Client: My target is the PTS sugar transporter subunit IIA from an uncultured Mitsuokella species: MNGLLKGLNNYFYRKSHQMKINSRQSPSDSLLKYVTYCSNAIPVNQHQEKPAWQQAIQYACQPLLQGHFIVQSYIDRIIALLSRYGDYMILGKGVLLAQAKTKDGVLASSVALTLFRDPITMQSGKEIRCIICLAPQNQHDHLDFLALLLQKLNDAEWCKTLFNRSSQNELESFIWQSMDNS

The starting design is a 72-residue minibinder: MTLSEKLDEANEEVEEELKSAKTEEEKEILERYVNLFFIELFYENDEIDDDPELPEKFKEAIRRADELFDKL

How does it sit on the target?

Consultant: None of these binders has been made or assayed, so all structures and outcomes are predictions. Binder helix 2 forms most of the interface, from Arg32 beside target Leu150 and Asn154 to Tyr43 beside target Lys101 and His142. Helix 1 lies along the target's N-terminus, helix 3 offers acidic residues to target Lys101 and Lys103, and helix 4 covers target Tyr85 and Tyr88.

Client: The first step is Phe38→Tyr, in helix 2. What happens?

Consultant: It is expected to hurt badly. Either ring only grazes target Tyr88, so the direct contact explains little. The added hydroxyl may be awkward to accommodate, and elsewhere binder Asp49 loses its salt bridge to target Lys101. The starting sequence remains the working design.

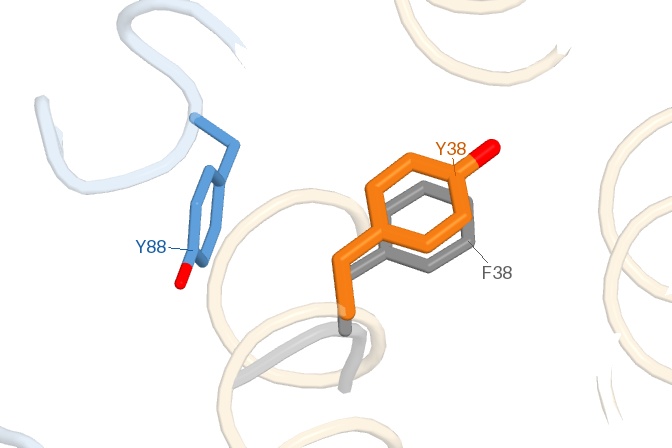
Phe38→Tyr beside target Tyr88, with the old side chain gray, the new one orange and target residues blue. These views use one predicted model apiece and draw its polar contacts as dashes; the description keeps to bonds found in a majority of the models.

Client: What about Asp46→Tyr, in helix 3?

Consultant: That is far inferior by the score. The aspartate forms salt bridges with target Lys101 and Lys103. Tyrosine instead leans against target Leu81 and Lys101, and the binder shifts. A neutral ring is probably poor compensation for the lost charge pairing.

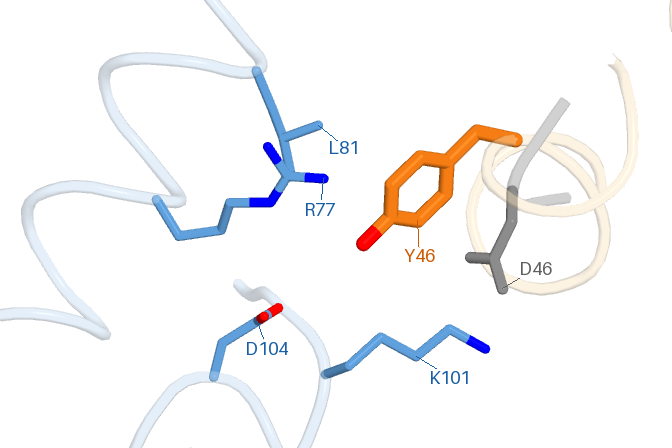
Asp46→Tyr near target Leu81 and Lys101, with the old binder overlaid on the new pose.

Client: And Arg32→Gln, in helix 2?

Consultant: This mutation is expected to hurt greatly. Arginine lies along target Leu150 and Leu153 while hydrogen-bonding to target Asn154 and the Leu91 backbone. The shorter glutamine keeps only the Leu150 contact, suggesting that arginine's reach and polar tip both matter.

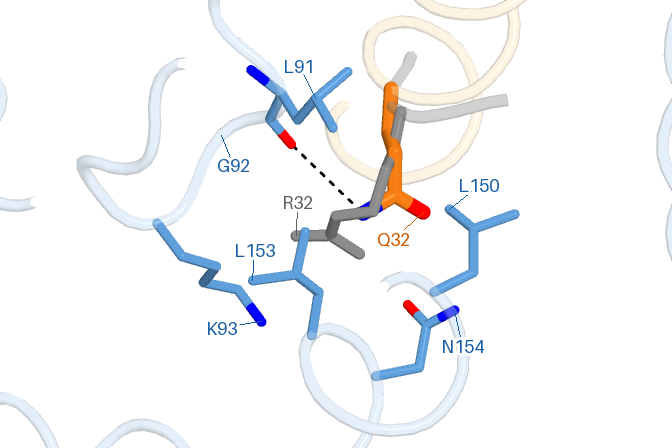
Arg32→Gln among target Leu91, Leu150, Leu153 and Asn154.

Client: How does Ile62→Ala fare, in helix 4?

Consultant: By the score, it is much inferior. Isoleucine rests against target Tyr85 and Tyr88, whereas alanine makes no lasting contact. A lone methyl group seems too small to cover those rings.

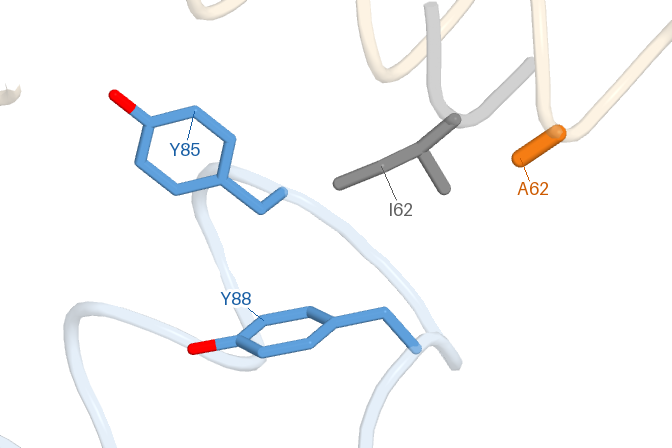
Ile62→Ala opposite target Tyr85 and Tyr88.

Client: Suppose Glu17→Lys in helix 1 comes with Phe37→His in helix 2 and Ile62→Arg.

Consultant: Together they are expected to hurt severely. Reversing the charge at 17 trades a salt bridge with target Lys6 for contact with target Leu4. His37 gives up phenylalanine's hold on target Leu4, Leu5 and Leu8, and Arg62 brings a positive charge close to target Lys126. The binder also moves, and the blame cannot be divided.

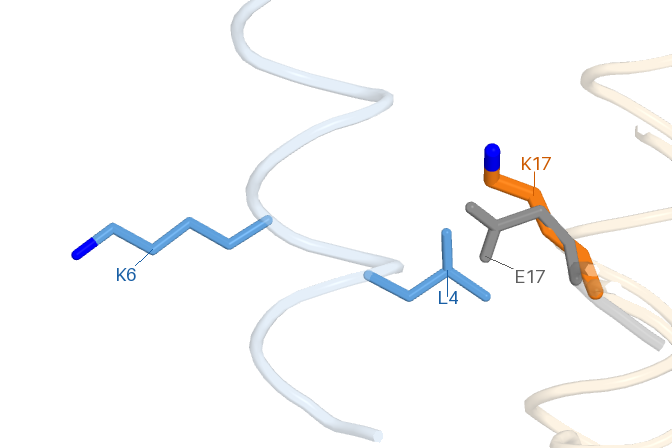
Glu17→Lys near target Leu4 and Lys6.

Client: What does Val34→Asp do, in helix 2?

Consultant: It makes the design far inferior by the score. Valine touches target Leu5, while aspartate finds no steady partner. A carboxylate is costly to strip of water and probably suits this greasy neighbor poorly.

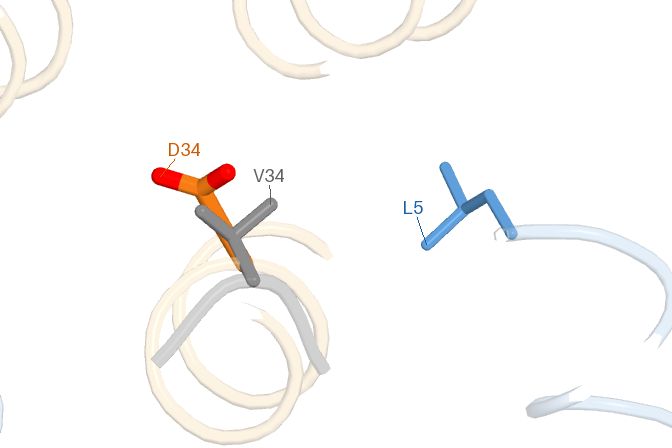
Val34→Asp beside target Leu5.

Client: And Phe42→His, toward the end of helix 2?

Consultant: This is expected to help, and it enters the working design. Histidine keeps the contacts with target Leu81 and Lys101, and its backbone gains a hydrogen bond to that lysine. Elsewhere, binder Asp66 pairs with target Lys126, while binder Asp49 loses its lysine salt bridges and hydrogen-bonds to target Tyr85. A smaller, more polar ring may fit this partly charged site better.

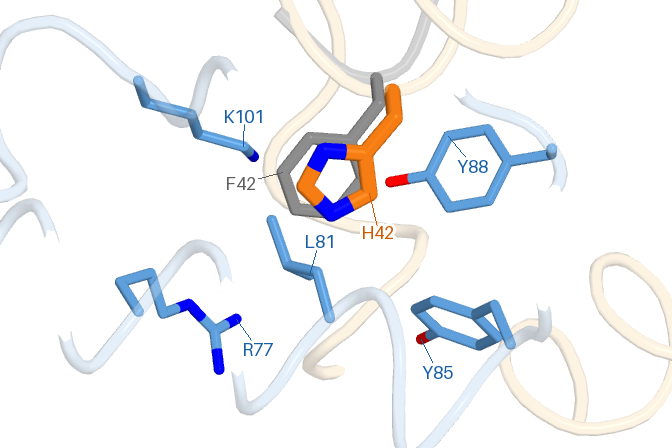
Phe42→His among target Leu81, Tyr85 and Lys101.

Client: With His42 in place, how is Phe38→Ile?

Consultant: It is far inferior to the new working design by the score. Both side chains touch target Tyr88, so that contact does not explain it. Isoleucine's branching close to the backbone may suit the helix less well.

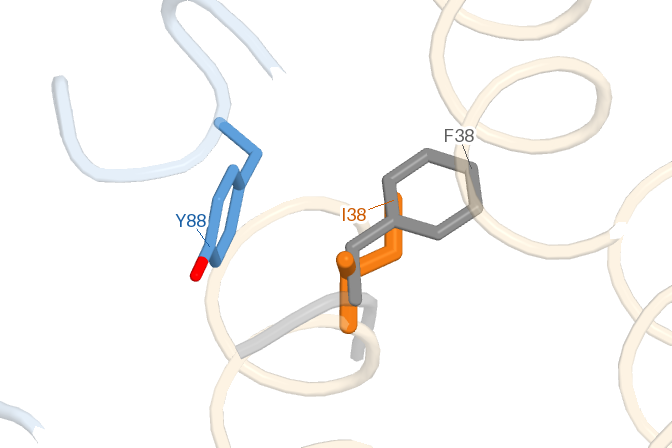
Phe38→Ile next to target Tyr88.

Client: What about Asn35→Lys, in the middle of helix 2?

Consultant: The score is essentially unchanged, so Asn35 stays. Lysine preserves the contact with target Tyr88 and the hydrogen bond to the target's Ile90 backbone, adding another to its Asp87 backbone. It also approaches target Lys126, and that repulsion may cancel the gain.

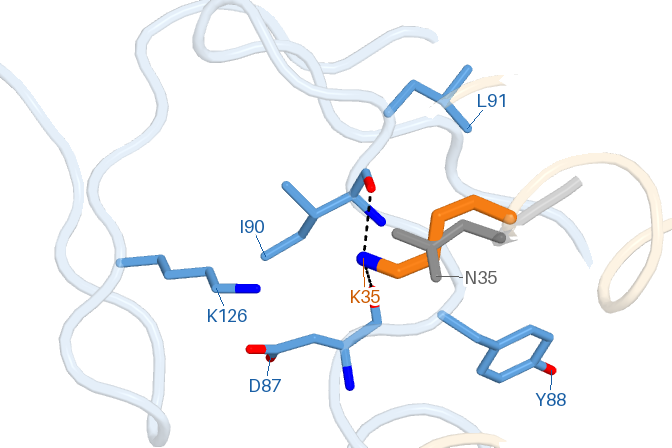
Asn35→Lys with target Asp87, Tyr88, Ile90 and Lys126.

Client: The next step combines Arg32→Gln, Tyr43→Phe and, in helix 3, Ile48→Phe. How does it compare?

Consultant: It is expected to hurt. Gln32 retains only the hydrogen bond to the target's Leu91 backbone. Phe43 still sits against target Lys101, Pro136 and His142, but has no hydroxyl to bond with target Thr102. Residue 48 merely brushes target Tyr85 either way. The losses at 32 and 43 could both contribute.

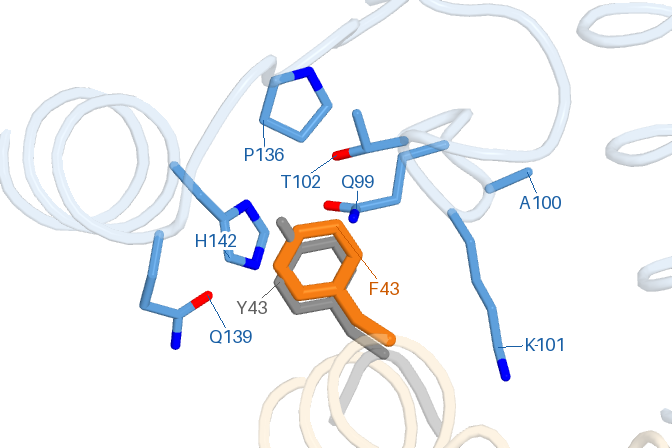
Tyr43→Phe among target Lys101, Thr102, Pro136 and His142.

Client: How about Glu9→Thr in helix 1, with Tyr33→Phe and Phe37→Ile in helix 2?

Consultant: That set is greatly inferior by the score. Neither residue at binder position 9 holds a target contact. Tyr33 touches target Asn9 and Leu150 and hydrogen-bonds to Asn154; in a shifted pose, Phe33 meets target Leu8, Tyr11 and Phe12 instead. Ile37 loses the target's N-terminal leucines. The original rings may help hold the helix in position, though neither is changed alone.

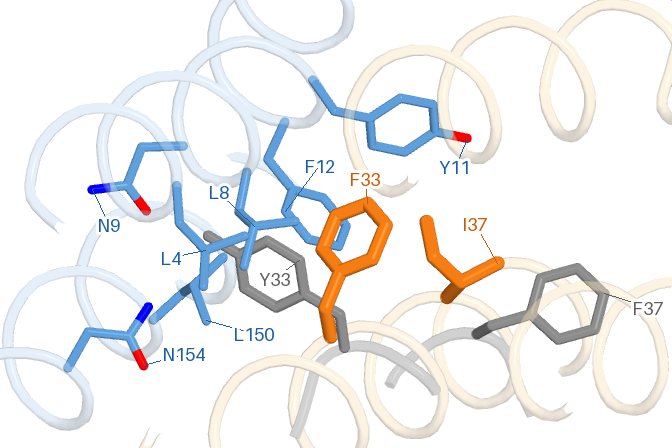
Tyr33→Phe and Phe37→Ile near target Leu8, Asn9, Phe12 and Asn154.

Client: And Glu25→Asp in helix 2, Asp46→Glu, and Phe58→Leu in helix 4?

Consultant: They are expected to hurt a great deal. Asp25 loses a faint contact with target Asn154. Glu46 keeps the salt bridge to target Lys103, but holds target Lys101 only through a backbone hydrogen bond. Leu58 reaches target Tyr85 but no longer Tyr88. Even conservative swaps alter reach, and these losses may add up.

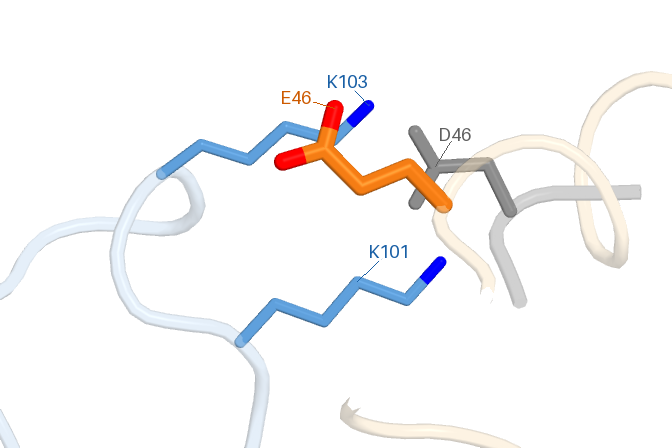
Asp46→Glu beside target Lys101 and Lys103.

Client: What comes of Arg32→Leu, Tyr33→Leu and Tyr43→Ile?

Consultant: The result is much inferior by the score. All three still touch the target: Leu32 at Leu153 and Asn154, Leu33 at Asn9 and Phe12, and Ile43 from Gln99 to Lys101. However, their hydrogen bonds to target Leu91, Asn154 and Thr102 are gone. Hydrophobic contact alone apparently cannot replace them.

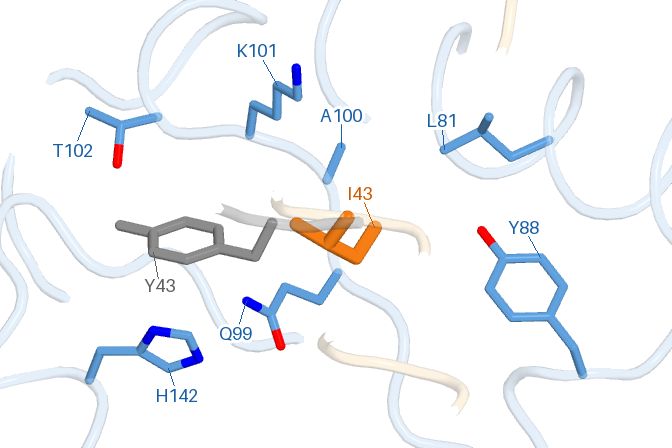
Tyr43→Ile near target Gln99, Ala100, Lys101 and Thr102.

Client: What about Arg32→Phe and Ile39→Phe in helix 2, plus Lys59→Trp in helix 4?

Consultant: This step is expected to hurt heavily. Phe32 keeps arginine's leucine contacts without its hydrogen bonds. Phe39 adds target Leu97 to the Tyr88, Met89 and Gln99 that isoleucine touches, and Trp59 meets target Tyr85 as lysine does. Binder Tyr43 also loses its bond to target Thr102, so the extra bulk may disturb the fit.

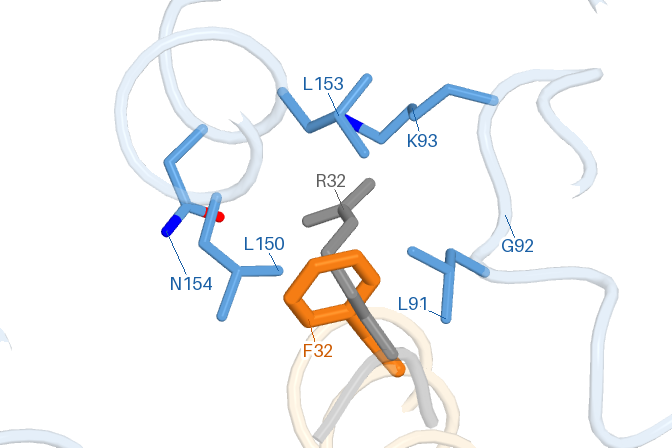
Arg32→Phe among target Leu91, Leu150, Leu153 and Asn154.

Client: And Glu9→Gln, Leu36→Ala in helix 2, and Ile62→Val?

Consultant: That combination is superior by the score, and all three mutations join the working design. Gln9 gains a contact with target Leu4. Ala36 still touches target Phe12, Leu146 and Leu150, and Val62 retains target Tyr88, which alanine there does not. Binder Ile39 and Glu40 newly reach target Leu91 and Leu143, respectively. Smaller side chains may let the binder settle closer, but no single mutation can take the credit.

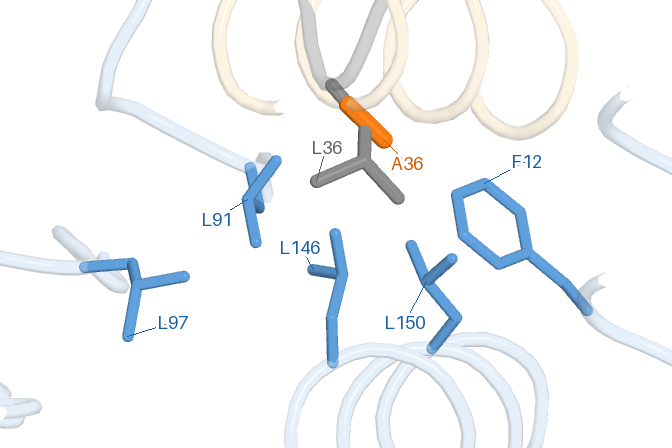
Leu36→Ala facing target Phe12, Leu146 and Leu150.

Client: Which design is best overall?

Consultant: The one carrying Glu9→Gln, Leu36→Ala, Phe42→His and Ile62→Val. It is superior to the start by the score, and its interface is predicted with confidence: MTLSEKLDQANEEVEEELKSAKTEEEKEILERYVNAFFIELHYENDEIDDDPELPEKFKEAVRRADELFDKL

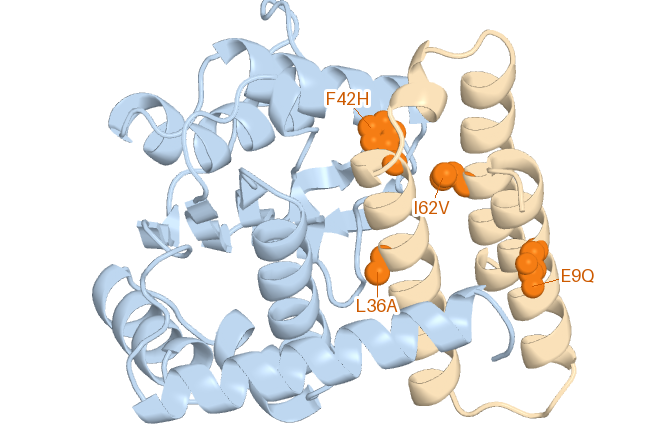
The final complex, with the target pale blue, the binder pale orange and the mutated side chains as orange spheres.

Client: So what does this target want from a binder?

Consultant: The predictions favor a central helix that combines hydrophobic contact with well-placed hydrogen bonds. In the binder, single mutations support Arg32 for its reach to target Leu91 and Asn154, Val34 against target Leu5, phenylalanine at 38, and histidine at 42 beside target Lys101. On the flanking helices, they support Asp46 for target Lys101 and Lys103, and a hydrophobic residue at 62 large enough to reach target Tyr88.

Combined mutations give less certain support to hydroxyl-bearing rings at 33 and 43, Phe37 against the target's N-terminal leucines, and Phe58 across target Tyr85 and Tyr88. Position 36 can be as small as alanine, at least alongside Gln9 and Val62.

The predictions disfavor putting charge against hydrophobic patches, giving up the hydrogen bonds at 32, 33 and 43, and adding bulk at the expense of polar contacts.